Biochemist: The target is a DUF4376 domain-containing protein from Brevundimonas, possibly just one domain of it, with this sequence: MPLTLNDALLAPGHPFTVGDIQYPANVLDLWPRADLEALGLVWVDPPADPEPTLEEAKTAARASVRAKRWESHIVVTFNGVAFASDDTAATRLVAAISARQIAQAMGLEAATATAGWEAKDGAMVPMTLNDQRGLLLAGVAKTQAAFNRQAELMGEIDAAETVEAVNAIDQDTGWPE

The binder is an antibody Fv, which starts as: VH: EVQLVQSGAEVKKPGASVKVSCKASGYTITDFLMYWVRQAPGQGLEWIGEIDPKDGSTNFNEKFKSRATLTVDTSTSTAYLELSSLRSEDTAVYYCARPGLEDYWGQGTLVTVSS VL: DIQMTQSPSSLSASVGDRVTITCKASQNVWTSLAWFQQKPGKAPKGLIRSTSSLQSGVPSRFSGSGSGTDFTLTISSLQPEDFATYYCQQYDDPQRTFGQGTKVEIK

Modelled complex:
């Protein structure tokens, strides 16, 4: 990992000087990071050489947008309570709803019956079948909004003709709340 | 064979109470909800309420909530509807029913409320 | 309360006719809708549950369709024994409600 001293890159494997004191090159390998920072050494990423191609920049941007999309809809608030709304949670909720619809059609379950449903904070919330349907629809609406925003950003990425244009795309706004 | 057999017709004065029985046979009464439905002469069907015989929990049409009581005696496999503070407009045939993909209905109990 | 409105309130038809009865819910009831047949002096008889599932022993000329708020009972070829009053009922909401009924009469 490259280091700078006074904004200049240090040559790998060479002694370096701070003030009037020359330090052997192996200090960079042997000393704690805090001691190197006290000398004024600053850790930097390697020079980006070669520069990312346009296609490499687009691939990275698309991955970043997908990650932000996922984070934007994995939790939904329903009746003031936060619930998981990722794909696994949605699948479990659809299964519960489907089973309860069958049970009620067969006369095995009252419409007022509740089942405990786990909130993000671990509390078990009593939910009727219609409560669970409301939770599902809230999660679906948030997920749809997240995918709509992702599609907008993917279109901007696809239309970009330079690495600078890709890097200028604002990926941090427009997500569902 | 599943059967729901109800008690006989009743004649009551306004302000009285009536208790209609519904004896279930041919199935385990605690496995299914029991509905109560009424039909005034020349009128449509009106849901009164339901009971889950497994735990005795009930749910009522708000119209009847203050006057209706649903119970089940699991030892006799018999459900009961009690309706208090009767009025002339409570004159109807009262049915018990077991909902499901095979619906079963009692024969009906005529309750007549008149001075 | 979810109001269930049937149309028509009555109809006259001949044996062999295709009869369609509609039921509209004031709110979404998903597929939790049943149809009942009632002849004078008799208890109601279940025909259809879950919108389209025929109950045991119900002739295949009866069918149900719809979802959400709009539901239909169809009799594909009316038979003499089908002259009766028909009711829809939603069982989605804890406040179960019936439609007002549709009387099917001989023309």
């Amino acid at each position: 990992m490259p280091l700078t001293l006074n904004d200049a890159l240090l040559a790998p494997g060479h002694p370096f000087t701070v003030g009037d004191i020359q330090y052997p090159a192996n200090v960079l390998d042997l000393w704690p990071r805090a001691d190197l920072e006290a000398l004024g050494l600053v850790w930097v990423d390697p020079p980006a050489d070669p520069e990312p191609t346009l296609e490499e920049a687009k691939t990275a941007a698309r991955a970043s947008v997908r990650a932000k999309r996922w984070e934007s809809h994995i939790v939904v608030t329903f009746n003031g309570v936060a619930f998981a709304s990722d794909d696994t949670a949605a699948t479990r909720l659809v299964a519960a709803i489907s089973a309860r619809q069958i049970a009620q059609a067969m006369g095995l379950e009252a419409a007022t019956a509740t089942a405990g449903w786990e909130a993000k904070d671990g509390a078990m919330v009593p939910m009727t079948l219609n409560d669970q349907r409301g939770l599902l629809l809230a999660g679906v609406a948030k997920t749809q909004a997240a995918f709509n925003r992702q599609a907008e950003l993917m279109g901007e990425i696809d239309a970009a003709e330079t690495v600078e244009a890709v890097n200028a795309i604002d990926q941090d706004t427009g997500w569902p709340e | 064979e599943v059967q729901l057999v109800q008690s006989g017709a009743e004649v009551k004065k306004p302000g009285a109470s009536v208790k209609v029985s519904c004896k279930a046979s041919g199935y385990t009464i605690t496995d299914f909800l029991m509905y109560w439905v009424r039909q005034a002469p020349g009128q449509g069907l009106e849901w009164i309420g339901e009971i889950d015989p497994k735990d005795g929990s009930t749910n009522f049409n708000e119209k009847f909530k203050s006057r209706a009581t649903l119970t089940v005696d699991t030892s006799t496999s018999t459900a009961y509807l009690e309706l208090s503070s009767l009025r002339s407009e409570d004159t109807a045939v009262y049915y018990c029913a077991r909902p499901g993909l095979e619906d079963y209905w009692g024969q009906g109990t005529l309750v007549t409320v008149s001075s | 309360d979810i109001q269930m409105t049937q149309s028509p309130s009555s109809l006259s038809a001949s044996v062999g006719d295709r009869v369609t009865i509609t039921c509209k819910a004031s709110q979404n009831v998903w597929t939790s809708l049943a149809w009942f047949q009632q002849k004078p002096g008799k208890a109601p008889k279940g025909l259809i549950r879950s919108t389209s599932s025929l109950q045991s022993g119900v002739p295949s000329r009866f069918s149900g369709s719809g979802s959400g708020t709009d539901f239909t009972l169809t009799i594909s070829s009316l038979q003499p024994e089908d002259f009766a009053t028909y009711y829809c009922q939603q069982y989605d909401d804890p406040q179960r409600t019936f439609g007002q009924g549709t009387k099917v009469e001989i023309k």

Where is the site?

Structural biologist: It takes in the helical residues Q104, A105 and M106, the loop from G107 to T112, and the helical residues N130, R133 and L137. Target residues have no prefix, while H: and L: mark the antibody's heavy and light chains, each numbered sequentially. Every structure here, and every verdict on whether binding rises, falls or holds, comes from computation rather than measurement.

Biochemist: The starting Fv is our working design, meaning the best so far. What does the first trial, H:L33F in CDR-H1, do to it?

Structural biologist: The mutant is expected to be a weaker binder. Phenylalanine replaces a branched aliphatic side chain with a larger, flat ring. Neither this variant nor the starting Fv can be placed reliably on the target, so contacts can't explain the loss.

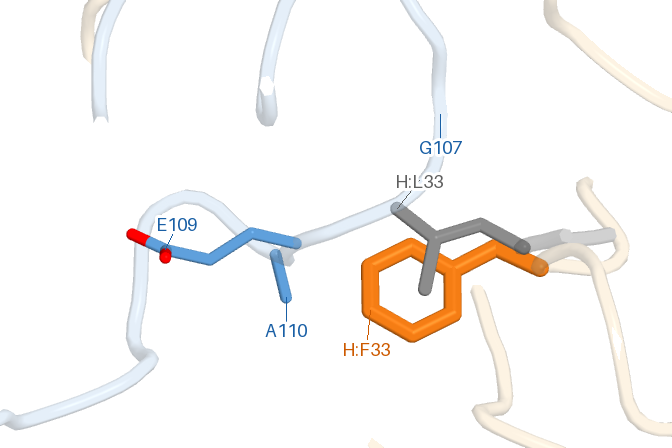
H:L33F near target G107, E109 and A110, with the old side chain in gray, the new one in orange and target residues in blue. Each close-up shows one of several predicted models, with close polar atoms joined by dashes; only those that persist from model to model count as bonds in the text.

Biochemist: What about L:D92K, in CDR-L3?

Structural biologist: A weaker binder is expected, so the aspartate stays. The mutation reverses the charge and lengthens the side chain. Either change might be unwelcome, but with both poses uncertain I can't say which.

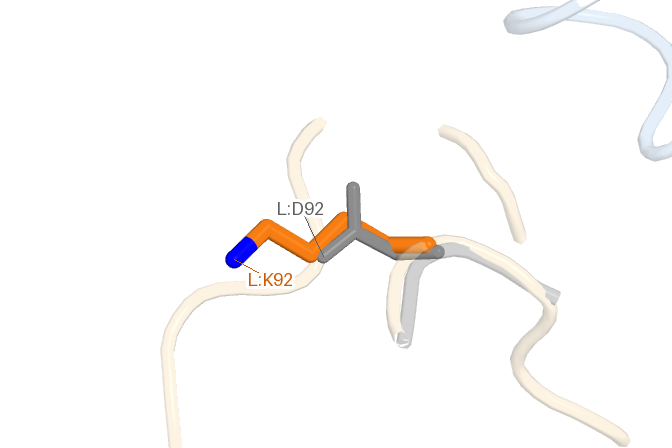
L:D92K, with the old binder laid onto the new pose and no target residue close enough to draw.

Biochemist: How does H:P99F fare in CDR-H3?

Structural biologist: It too is predicted to bind more weakly than the working design. Proline restricts the backbone, whereas phenylalanine frees it and adds bulk. The loop's shape may change, though there is no dependable complex to check that against.

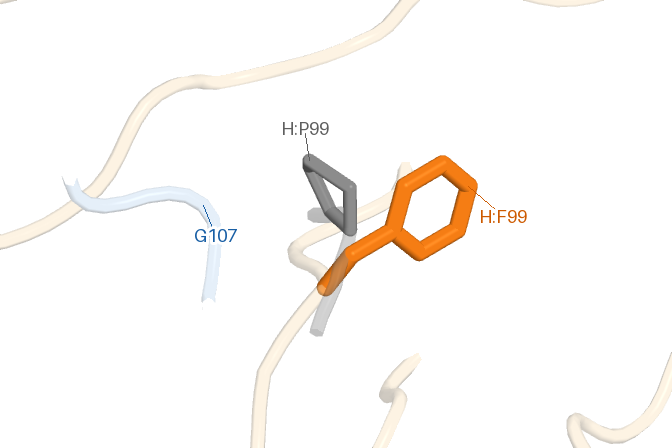
H:P99F, shown with target G107.

Biochemist: And H:F32Y, in CDR-H1?

Structural biologist: That is expected to be about as strong a binder as the working design, and it isn't adopted. Tyrosine keeps the aromatic ring and adds a hydroxyl, which seems tolerated but leaves the pose unsettled.

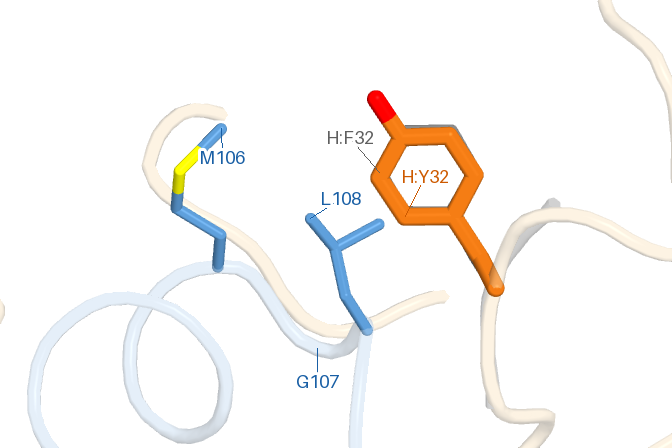
H:F32Y, with target M106, G107 and L108.

Biochemist: Over in CDR-L1, what comes of L:S32T?

Structural biologist: The prediction is a weaker binder. Threonine retains serine's hydroxyl and adds a methyl group close to the backbone. That branch may fit poorly, but neither version gives trustworthy contacts.

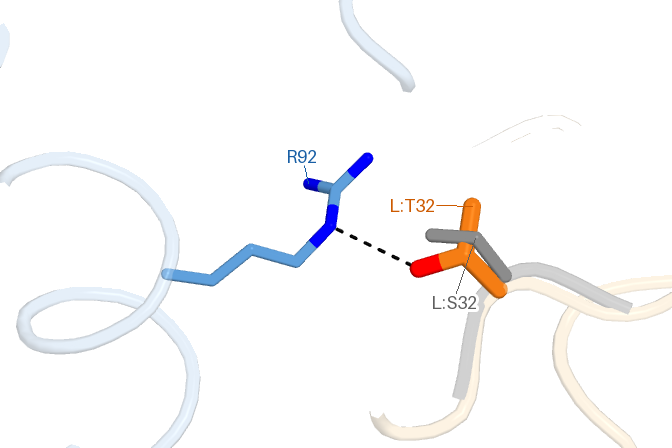
L:S32T and target R92, with the old binder laid onto the new pose.

Biochemist: Back in CDR-H1, what does H:L33V do?

Structural biologist: Expected binding is about unchanged, so leucine stays. Valine is one carbon smaller but still branched and hydrophobic, which may make it an adequate substitute. How the Fv sits on the target remains unclear.

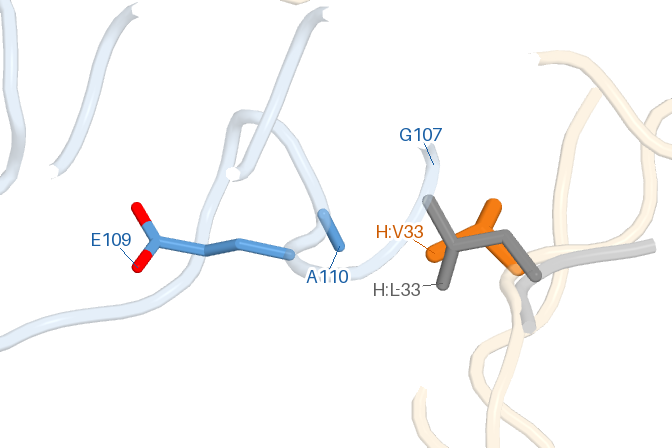
H:L33V, with target G107, E109 and A110.

Biochemist: What happens with H:E50I, in CDR-H2?

Structural biologist: This variant is expected to be a weaker binder. A carboxylate gives way to a branched hydrocarbon that can form neither salt bridges nor hydrogen bonds. Polarity may matter here, but the poses are too doubtful to identify a partner.

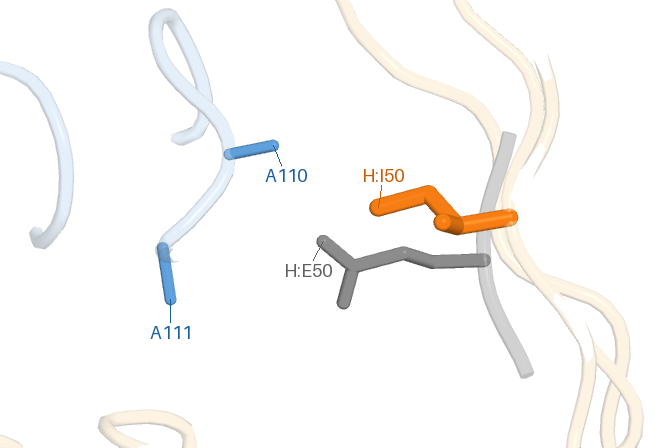
H:E50I, shown with target A110 and A111.

Biochemist: And the CDR-L3 mutation L:Y91A?

Structural biologist: It gives a weaker predicted binder. Alanine removes the whole phenolic ring, so I suspect a loss of packing surface, though this trial offers no reliable view of what the ring touches.

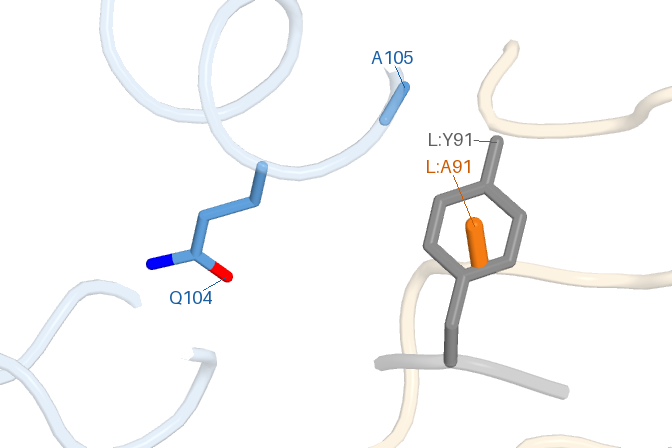
L:Y91A, with target Q104 and A105.

Biochemist: How does H:G100M, in CDR-H3, compare?

Structural biologist: It is expected to be neither a stronger nor a weaker binder, and glycine is retained. Adding a long, flexible side chain where there was none brings no apparent benefit or cost, and the binding geometry stays unresolved.

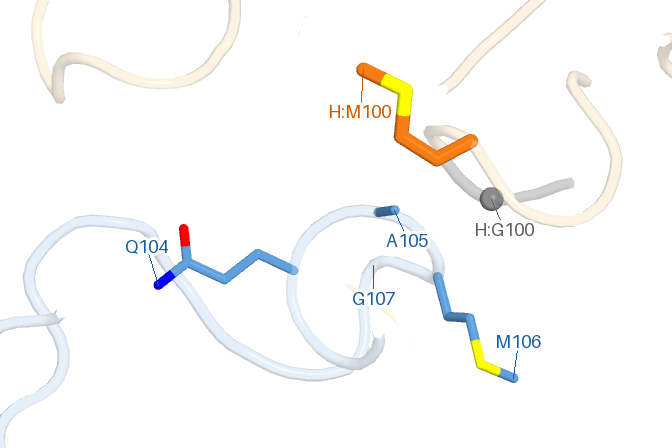
H:G100M, with target Q104, A105, M106 and G107.

Biochemist: Next door, what about H:P99N?

Structural biologist: The expectation is a weaker binder, again without a credible pose. Since polar asparagine and hydrophobic phenylalanine both fall short, I infer that proline's backbone constraint is what counts at this position.

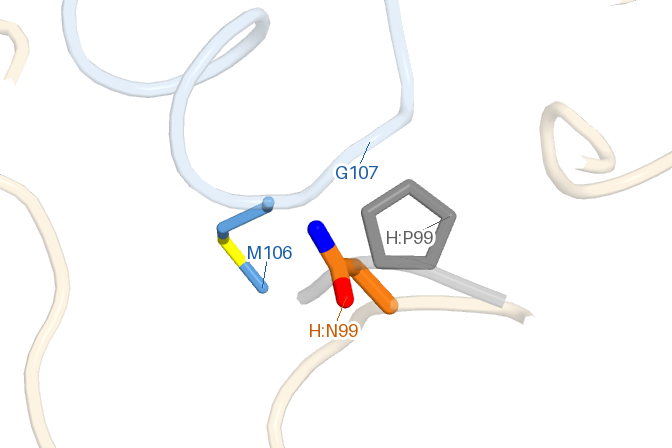
H:P99N, shown with target M106 and G107.

Biochemist: L:R49M is a framework mutation. How does it turn out?

Structural biologist: That Fv is expected to be a weaker binder as well. Methionine keeps much of arginine's length but lacks its charge and side-chain hydrogen-bond donors. Those may be useful, although neither complex is defined well enough to show how.

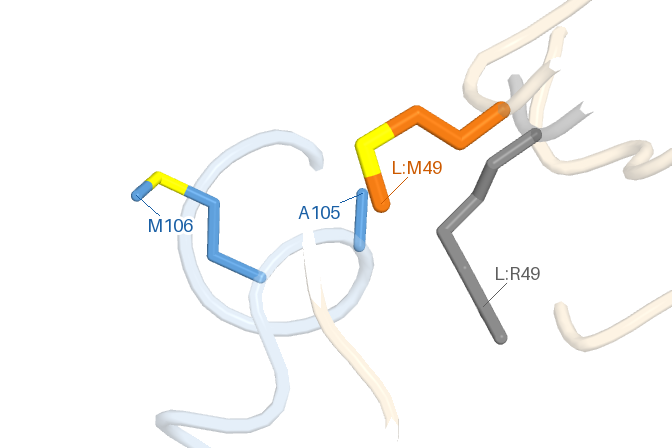
L:R49M, with target A105 and M106.

Biochemist: What is the result of H:L33A, in CDR-H1?

Structural biologist: Predicted binding is weaker, and the placement is still uncertain. With alanine and phenylalanine both worse and valine about equal to leucine, the position appears to prefer a medium-sized aliphatic side chain. The working design is still the starting Fv.

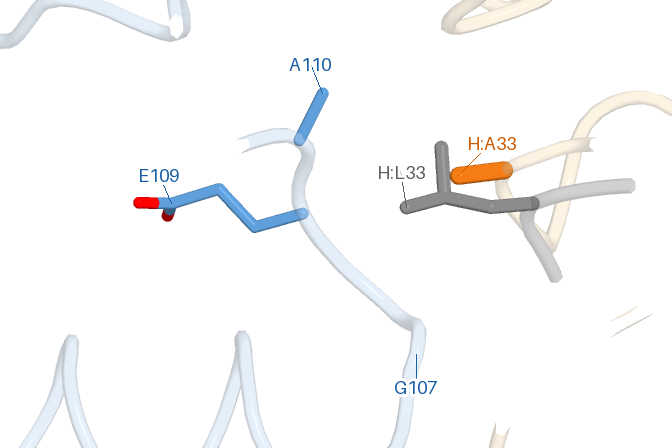
H:L33A, with target G107, E109 and A110.

Biochemist: In the same loop, what does H:D31T do?

Structural biologist: It is expected to make a stronger binder, and this becomes the working design. With aspartate there is no reliable pose, while with threonine the Fv has one, in which H:T31 just grazes target G107 and L108. Such light contact hardly explains the gain. One possibility is that a neutral side chain is easier than a carboxylate to accommodate beside that uncharged part of the loop.

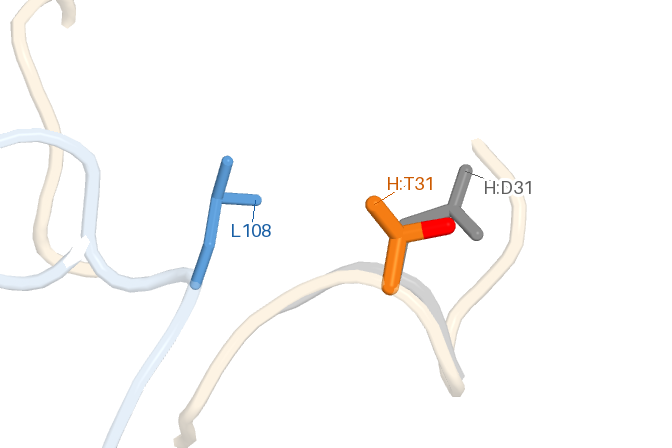
H:D31T, shown with target L108.

Biochemist: With H:D31T carried forward, how does H:G100V fare in CDR-H3?

Structural biologist: A weaker binder is predicted, so the mutation is dropped. H:G100 lightly brushes target A105, M106 and G107, and with valine the pose becomes uncertain again. Size alone is a doubtful explanation, because methionine is tolerated, albeit in the starting Fv. Valine's branching right beside the backbone may suit this close approach poorly.

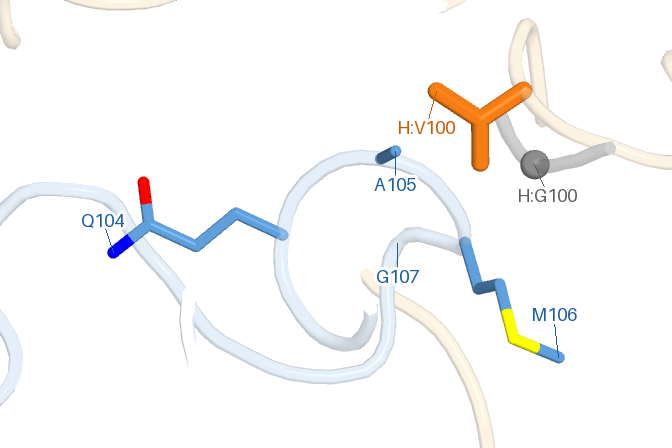
H:G100V, with target Q104, A105, M106 and G107.

Biochemist: And H:F32L, in CDR-H1?

Structural biologist: That one is expected to be a far weaker binder, and phenylalanine stays. Its ring rests against target L108, whereas the leucine variant has no convincing placement. Leucine is hydrophobic too, so that property seems insufficient. Given that tyrosine is tolerated in the starting Fv, I infer that the position needs a broad aromatic surface to meet L108.

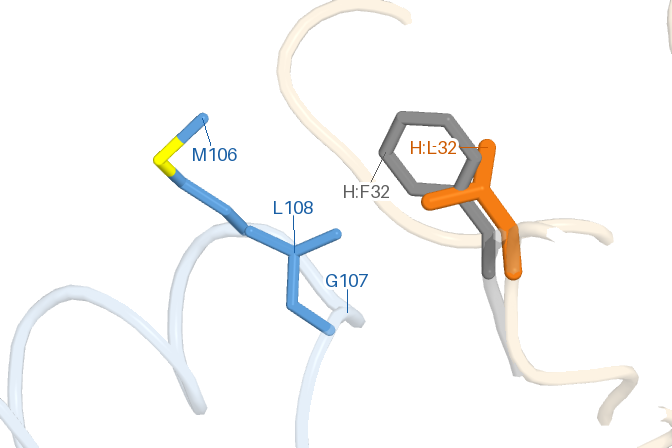
H:F32L, with target M106, G107 and L108.

Biochemist: Returning to CDR-L3, what comes of L:D92S?

Structural biologist: A stronger binder is expected, so it joins H:D31T in the working design. L:D92 forms a salt bridge with target R133. L:S92 gives that up and hydrogen-bonds to target N130 through both its backbone and its side chain. Elsewhere, L:R49 switches from packing against target A105 to hydrogen-bonding with that residue's backbone.

The new hydrogen bonds may outweigh the lost salt bridge. Simply removing the negative charge is probably not enough, since lysine also removes it and fares worse in the starting Fv. A small, neutral, polar residue seems better suited to the amide of N130.

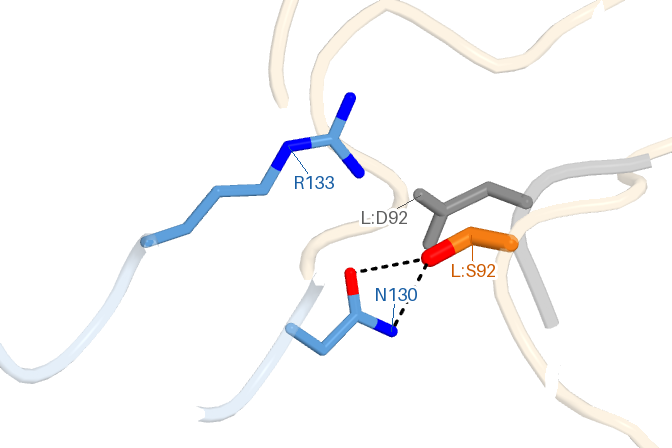
L:D92S, shown with target N130 and R133.

Biochemist: On that background, what does L:S32D do in CDR-L1?

Structural biologist: The result is expected to be a far stronger binder, and the mutation is kept. L:S32 makes only glancing contact with target R133, while L:D32 forms a salt bridge with it. The arginine thus regains an acidic partner, now from a different loop, and L:S92 keeps its hydrogen bonds to N130. Charge pairing is the likely reason for the gain. Threonine, unfavorable here in the starting Fv, adds bulk without supplying that charge.

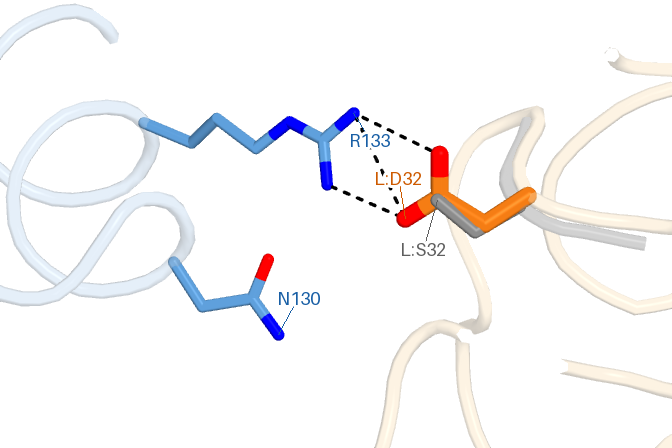
L:S32D, shown with target N130 and R133.

Biochemist: Which design comes out best overall?

Structural biologist: The one carrying H:D31T, L:D92S and L:S32D: VH: EVQLVQSGAEVKKPGASVKVSCKASGYTITTFLMYWVRQAPGQGLEWIGEIDPKDGSTNFNEKFKSRATLTVDTSTSTAYLELSSLRSEDTAVYYCARPGLEDYWGQGTLVTVSS VL: DIQMTQSPSSLSASVGDRVTITCKASQNVWTDLAWFQQKPGKAPKGLIRSTSSLQSGVPSRFSGSGSGTDFTLTISSLQPEDFATYYCQQYSDPQRTFGQGTKVEIK

It is expected to be a far stronger binder than the starting Fv, though confidence in its predicted interface is only moderate.

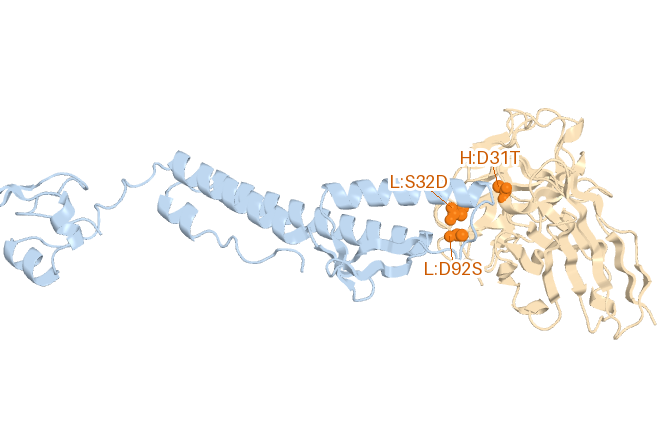
The whole final complex, with the target in pale blue, the binder in pale orange and the side chains that differ from the start as orange spheres.

Biochemist: So what does this target want from a binder?

Structural biologist: The predictions favor mostly nonpolar packing from A105 through the loop, with polar partners for N130 and R133. On the heavy chain, they favor an aromatic ring at H:32 against L108, and a medium-sized aliphatic residue at H:33. In the final model, H:L33 lies against G107, E109 and A110 and shares a backbone-to-backbone hydrogen bond with G107. Threonine is preferred to aspartate at H:31.

On the light chain, they favor aspartate at L:32 to pair with R133, and serine at L:92 to hydrogen-bond with N130. Target A105 is met by the ring of L:Y91 and by a hydrogen bond from L:R49 to its backbone. Further packing comes from H:L101 on M106, L:W30 on R133 and L137, and L:P94 on A111 and T112, though no trial tests alternatives at those positions.

The predictions argue most strongly against trading the ring at H:32 for leucine. They also disfavor alanine or phenylalanine at H:33, valine at H:100, threonine at L:32 and lysine at L:92. H:E50, H:P99, L:R49 and L:Y91 look worth keeping, since every replacement tried there is expected to give a weaker binder.